Biochemist: The target is a ubiquitin-like domain-containing protein from Scenedesmaceae: MDLGQLEATKAAWGDERAKEIAQEEGQDCSIVLQLPDGTQHPHTFKMGATVAYVKLQVEQAYSIPMGKQKLTTSQGKTLIDPLSLADCPGITPDAACLVLVSEIGE

The starting design is a 68-residue minibinder: SRYMMKAALIYALEKWLRGFLKENGIKLSEEQIKKIAEDIADEVFRTGRHPKSRKGLEEVFEKFIAQN

Modelled complex:
């Protein structure tokens, strides 16, 4: 990592969080995906995985295009695709987390 | 796979970048949007660091837009 890029990265990305993400990358998170048909499907992801990656897995497993997916927690918080699960409110490795999958445009 | 993870991130960054551009009245070409999303994803995978919040993501967008 170049020094100039390191400084810009720290300013833009929150350098202290980068350390926390690296520590949690190997830690499993149990996510229960509730699909639009109401069925629930347990999955395991790494806490360092992005919400975008979760959406890709939903597309591959259930044929719901990533661009039509909206992921929300049981508390109504919409997950932000470029963020890791470690940065998502309501996602914790300590317990299974319910994540609702809805289709945008309905 | 790491390739699929990066592809998913690029797609997500393009989508969120388009929303940011619309909200702020910024016009960029399709080529510029794709390059910015790819550059950000390259940085994420090179450093292992992600934006921590919506505000952090928007600051990253502003930085990379200014570089383009």
């Amino acid at each position: 990592m170049d020094l100039g890029q390191l400084e810009a990265t720290k300013a833009a990305w929150g350098d202290e969080r980068a350390k926390e993400i690296a520590q949690e990358e190997g830690q499993d998170c149990s996510i229960v995906l509730q699909l639009p048909d109401g069925t629930q499907h347990p999955h395991t992801f790494k806490m360092g995985a992005t919400v975008a990656y979760v959406k890709l897995q939903v597309e591959q497993a259930y044929s719901i295009p990533m661009g039509k997916q909206k992921l929300t927690t049981s508390q109504g918080k919409t997950l932000i695709d470029p963020l890791s699960l470690a940065d998502c409110p309501g996602i914790t490795p300590d317990a299974a987390c319910l994540v609702l999958v809805s289709e945008i445009g309905e | 796979s790491r390739y699929m993870m990066k592809a998913a991130l690029i797609y997500a960054l393009e989508k969120w970048l388009r929303g940011f551009l619309k909200e702020n009245g910024i016009k960029l070409s399709e080529e510029q949007i794709k390059k910015i999303a790819e550059d950000i994803a390259d940085e994420v995978f090179r450093t292992g660091r992600h934006p921590k919040s919506r505000k952090g993501l928007e600051e990253v967008f502003e930085k990379f837009i200014a570089q383009n």

Where does it sit?

Structural biologist: Its first helix lies across the target's helical Ala52, Tyr53 and Leu56 and a target loop containing Ile80, Asp81 and Pro82. All structures and binding changes here are computed, not measured. Each mutant is built from and compared with the best design so far, the reference. Edited residues are the binder's; the partners they touch are the target's.

Biochemist: What does arginine in place of Lys52 do?

Structural biologist: This loop lysine grazes Leu83 and Asp87. Predicted affinity is lower, and no reliable pose emerges to explain why.

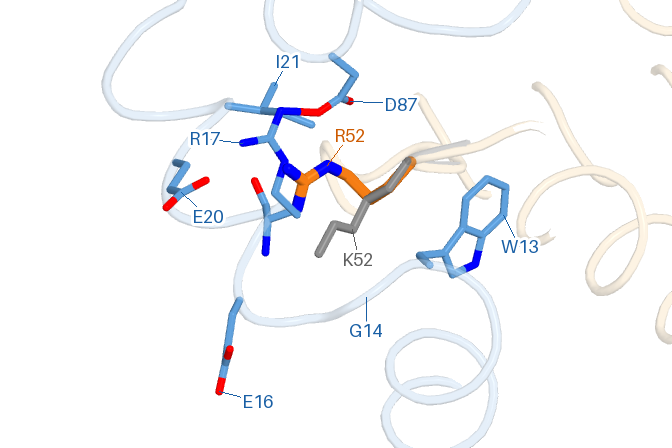
Arginine (orange) in place of Lys52 (gray), overlaid on the reference pose, with target residues (blue) including Arg17 and Asp87. These views use one predicted model apiece and draw its polar contacts as dashes; the text goes by what most predictions agree on, which may be fewer bonds.

Biochemist: And asparagine in place of Met5, with tryptophan in place of Arg49?

Structural biologist: Met5, in the first helix, rests against Tyr53; loop residue Arg49 has no lasting partner. The modelled interaction gets much weaker, with no dependable pose. Asparagine may be too short to cover Tyr53, but either edit could be responsible.

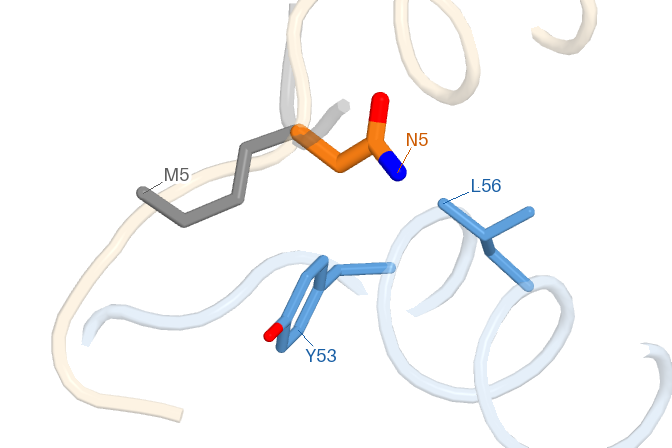
Asparagine in place of Met5, overlaid on the reference pose beside target Tyr53 and Leu56.

Biochemist: What about histidine in place of Met5, alone?

Structural biologist: Changing that same partner of Tyr53 is predicted to be deleterious. The placement is uncertain, but a rigid ring may fit there less well than a flexible chain.

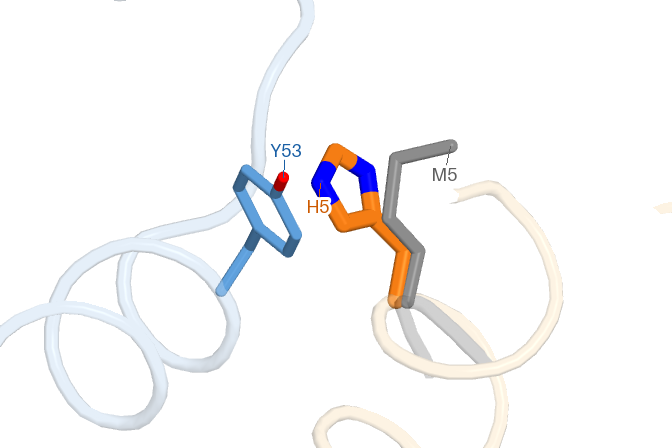
Histidine in place of Met5, overlaid on the reference pose beside target Tyr53.

Biochemist: Phenylalanine in place of Arg46?

Structural biologist: Arg46, in the second helix, makes no consistent contact. Predicted affinity drops, with no trustworthy pose to suggest a cause. The starting design remains the reference.

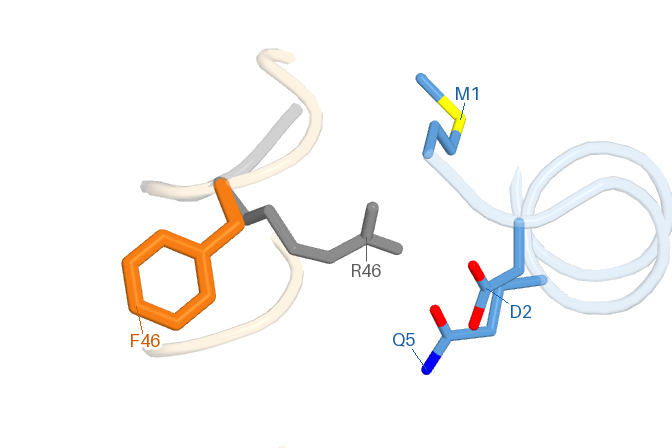
Phenylalanine in place of Arg46, overlaid on the reference pose near target Met1, Asp2 and Gln5.

Biochemist: Glutamine in place of Met5, with tyrosine in place of Trp16?

Structural biologist: Met5 touches Tyr53, while Trp16, further along that helix, covers Ile80 and Pro82. The modelled interaction gets much stronger, and this mutant becomes the reference. In a shifted pose, Gln5 keeps Tyr53, and Tyr16 meets Ile80, Asp81 and Pro82. Glutamine may preserve methionine's reach, and the smaller aromatic ring may suit the loop, but their contributions cannot be separated.

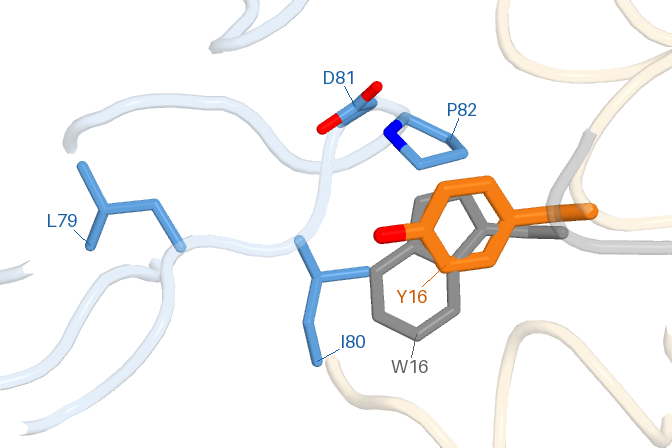
Tyrosine in place of Trp16, with target Ile80, Asp81 and Pro82.

Biochemist: Glutamate in place of Leu57, with leucine in place of Glu59?

Structural biologist: Both sit in the third helix, where Leu57 leans on Pro82 and Glu59 has no regular partner. Predicted affinity is far lower, and the pose is unresolved. A charge against proline's nonpolar ring is a plausible cause, though not isolated.

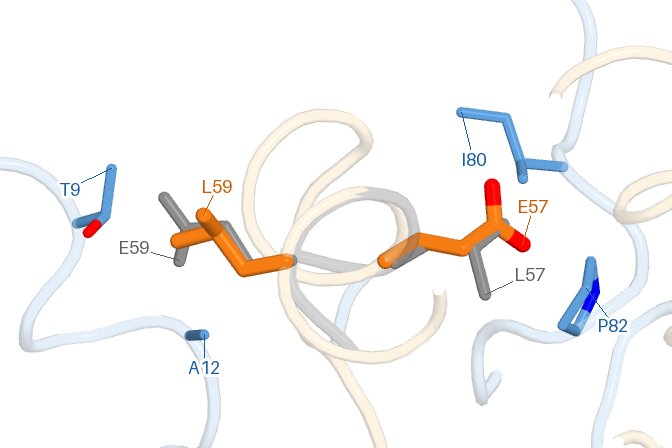
Glutamate in place of Leu57 and leucine in place of Glu59, overlaid on the reference pose near target Thr9, Ala12, Ile80 and Pro82.

Biochemist: Lysine in place of Tyr16, with glycine in place of Lys52?

Structural biologist: Tyr16 covers Ile80 through Pro82; Lys52 now forms a salt bridge with Asp87, although near the positive Arg17. The pair is predicted to be strongly deleterious. No clear pose results, but losing both ring and bridge probably hurts.

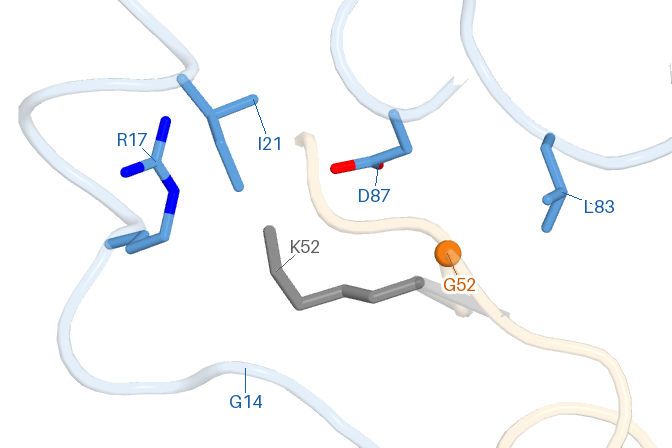
Glycine in place of Lys52, overlaid on the reference pose near target Arg17, Leu83 and Asp87.

Biochemist: How does arginine in place of His50 fare?

Structural biologist: This loop histidine lies against Ser84. Predicted affinity is higher, so the edit is kept. The binder shifts, and Arg50 forms a salt bridge with Glu25 and a hydrogen bond to Gly48's backbone, while binder Pro51 gains Leu83. Arginine's length and charge likely bring new partners within reach.

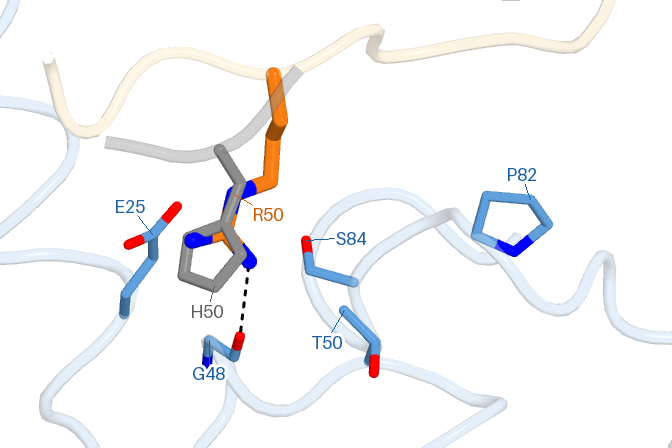
Arginine in place of His50, with target Glu25, Gly48 and Ser84.

Biochemist: Glutamate in place of Asp39, with isoleucine in place of Phe64?

Structural biologist: Asp39, in the second helix, lacks a stable contact; Phe64, in the third, touches Leu6. The modelled interaction weakens. Neither new residue engages the target, and a shift separates binder Pro51 from Leu83. Lost nonpolar packing may account for it.

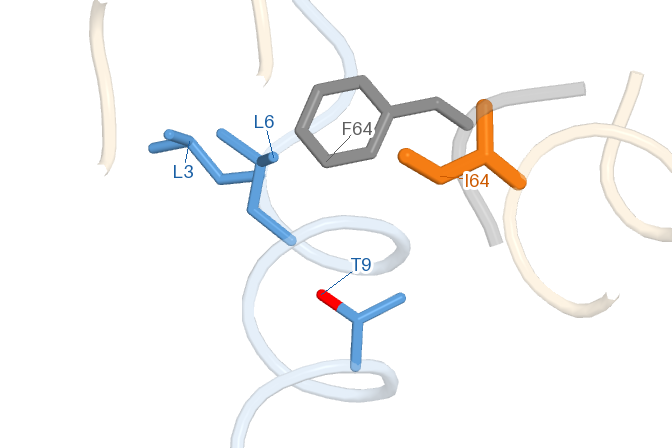
Isoleucine in place of Phe64, with target Leu3, Leu6 and Thr9.

Biochemist: Arginine in place of Pro51?

Structural biologist: In the reference, this proline sits against Leu83. Predicted affinity falls sharply, leaving no credible pose. Proline may both supply a nonpolar contact and stiffen the binder loop between its charged neighbours.

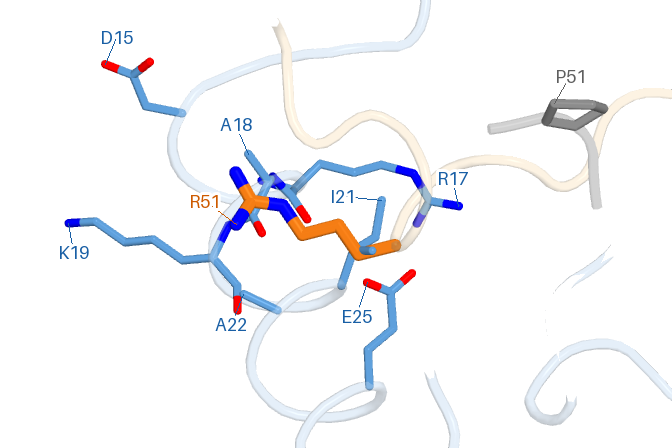
Arginine in place of Pro51, overlaid on the reference pose near target Arg17, Ile21 and Glu25.

Biochemist: Tyrosine in place of Leu9?

Structural biologist: Leu9 meets Pro82 from the first helix. The edit is predicted to be neutral and is not kept. Tyr9 touches Thr50 and Pro82, hydrogen bonding to the latter's backbone. As the pose shifts, binder Tyr11 gains Gly67 and Arg50 gains Thr50, but binder Ala12 loses Pro82 and Pro51 loses Leu83. The changes seem to cancel.

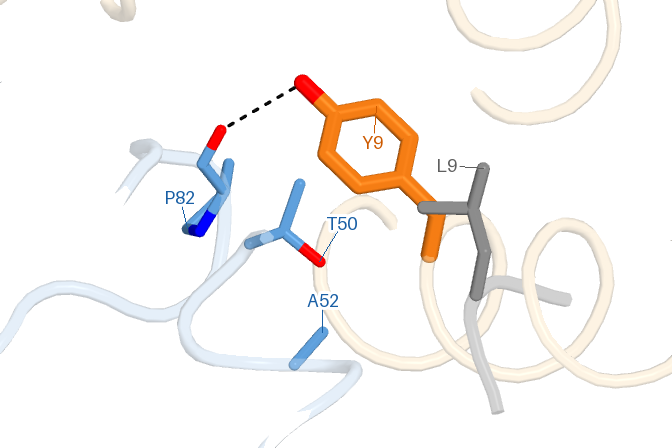
Tyrosine in place of Leu9, with target Thr50, Ala52 and Pro82.

Biochemist: What about arginine in place of Lys52 on this reference?

Structural biologist: Here the lysine pairs with Asp87, close to Arg17. The modelled interaction gets stronger, giving a new reference. Arg52 keeps the bridge in a shifted pose, without the close approach to Arg17, perhaps easing repulsion. The same edit was predicted to be deleterious before that bridge existed, so context appears to matter.

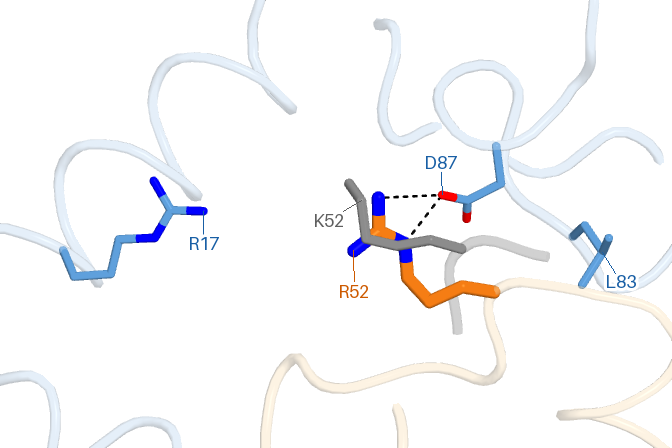
Arginine in place of Lys52, with target Arg17, Leu83 and Asp87.

Biochemist: Histidine in place of Tyr16, with histidine in place of Thr47?

Structural biologist: Tyr16 spans Ile80 through Pro82; Thr47, in the second helix, brushes Leu3, Glu7 and Lys10. Predicted affinity is much lower. The binder moves, His16 loses Ile80 and His47 finds no steady partner, although binder Tyr11 gains a hydrogen bond to Gly67's backbone. The smaller ring at position 16 may cover too little.

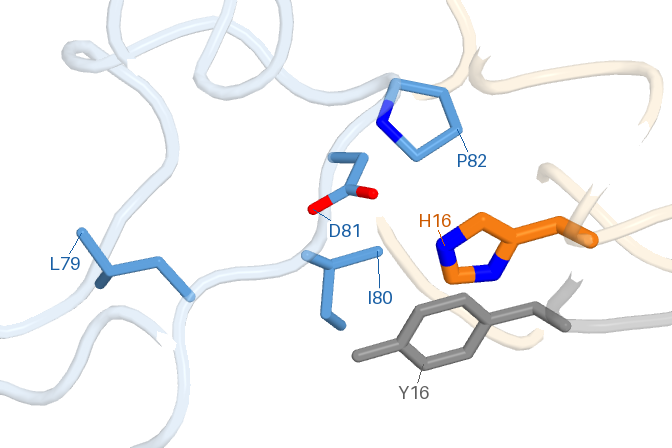
Histidine in place of Tyr16, with target Leu79 through Pro82.

Biochemist: Glutamate in place of Arg46, with leucine in place of Arg50?

Structural biologist: Arg46 skims Glu7; Arg50 now bridges Glu25 and Asp87 and hydrogen bonds to Ser84. Together the edits are predicted to be highly deleterious. In the altered pose, Glu46 has no lasting contact and Leu50 touches Ile21, Thr50 and Ser84. Both edits remove positive charge near acidic groups, which packing probably cannot replace.

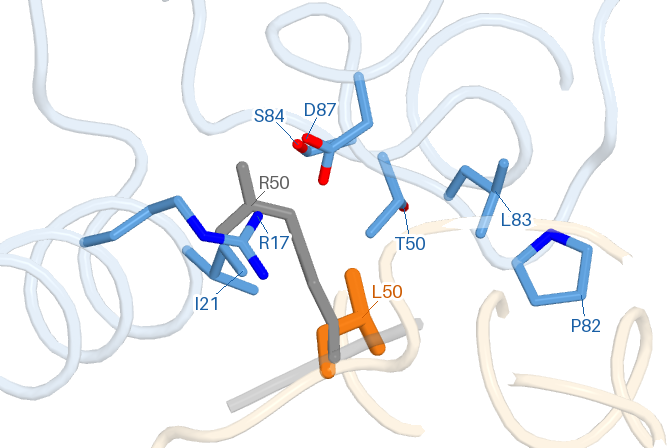
Leucine in place of Arg50, with target Ile21, Thr50, Ser84 and Asp87.

Biochemist: Histidine in place of Tyr16, with leucine in place of Glu59?

Structural biologist: Tyr16 has its usual loop contacts, and Glu59 just reaches Met1. The modelled interaction becomes far weaker. His16 again misses Ile80, and Leu59 holds nothing consistently. The repetition points toward position 16, though histidine never appears there alone.

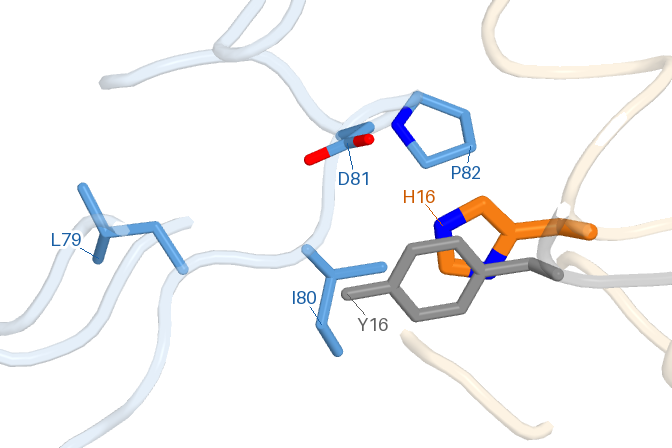
Histidine in place of Tyr16, beside target Ile80, Asp81 and Pro82.

Biochemist: Aspartate in place of Ala8, with leucine in place of Glu59?

Structural biologist: Ala8, in the first helix, nestles against Ala52 and Leu56; Glu59 grazes Met1. Predicted affinity is far lower, without a reliable pose. Burying a carboxylate in that nonpolar patch is likely costly, but every mutant carrying Leu59 fares badly, so it may contribute.

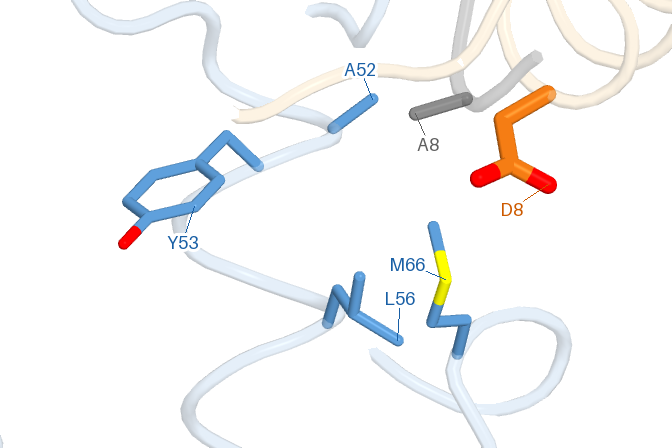
Aspartate in place of Ala8, overlaid on the reference pose near target Ala52 and Leu56.

Biochemist: Aspartate in place of Glu43, with leucine in place of Gln67?

Structural biologist: Glu43, in the second helix, touches Leu3; Gln67, in the third, has no persistent partner. The pair is predicted to be beneficial and is kept. The pose shifts, neither new residue makes steady contact, and binder Arg50 loses its hydrogen bond to Ser84. The contacts do not explain the gain.

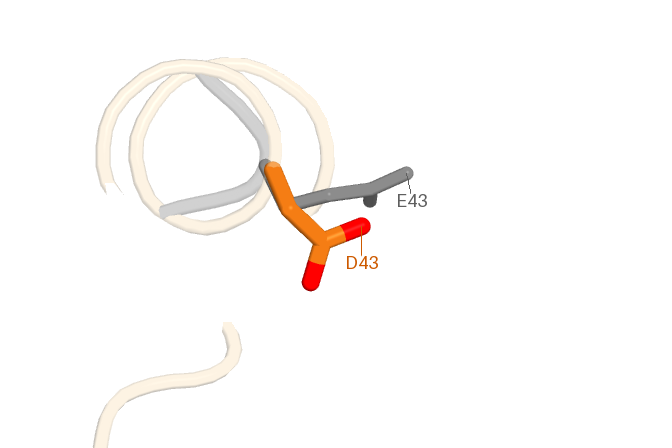
Aspartate in place of Glu43, with the old binder overlaid on the new pose and no target residue close enough to draw.

Biochemist: Which design is best overall?

Structural biologist: That mutant, with predicted affinity far above the start, carries Gln5, Tyr16, Asp43, Arg50, Arg52 and Leu67: SRYMQKAALIYALEKYLRGFLKENGIKLSEEQIKKIAEDIADDVFRTGRRPRSRKGLEEVFEKFIALN

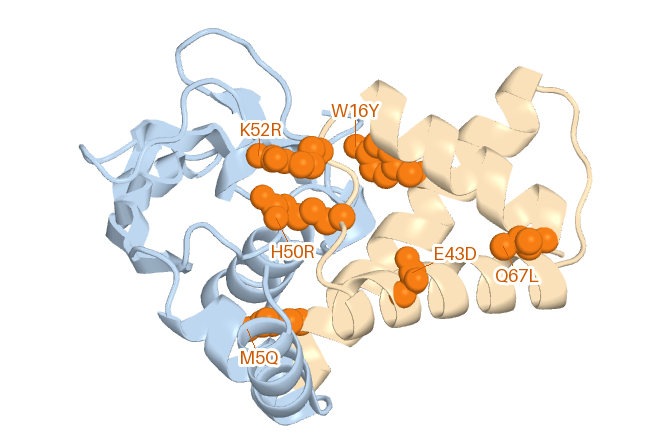
The final complex, with the target pale blue, the binder pale orange and side chains that differ from the start as orange spheres.

Biochemist: What does this target want from a binder?

Structural biologist: The predictions favor surrounding target Pro82 with nonpolar side chains, here binder Leu9, Ala12, Leu13 and Leu57, plus a tyrosine at binder position 16 that also reaches target Ile80. Binder Lys15 pairs with target Asp81. On the target's helical patch, they favor small Ala8 against Ala52 and Leu56, and flexible Gln5 against Tyr53. In the binder loop, they favor arginines at 50 and 52 facing target Asp87, with Pro51 between them on target Leu83.

They disfavor replacing Pro51 or putting histidine at 5. With less certainty, since those edits come in pairs, they also argue against acids at binder positions 8 and 57, asparagine at 5, histidine or lysine at 16, and losing the loop's positive charges.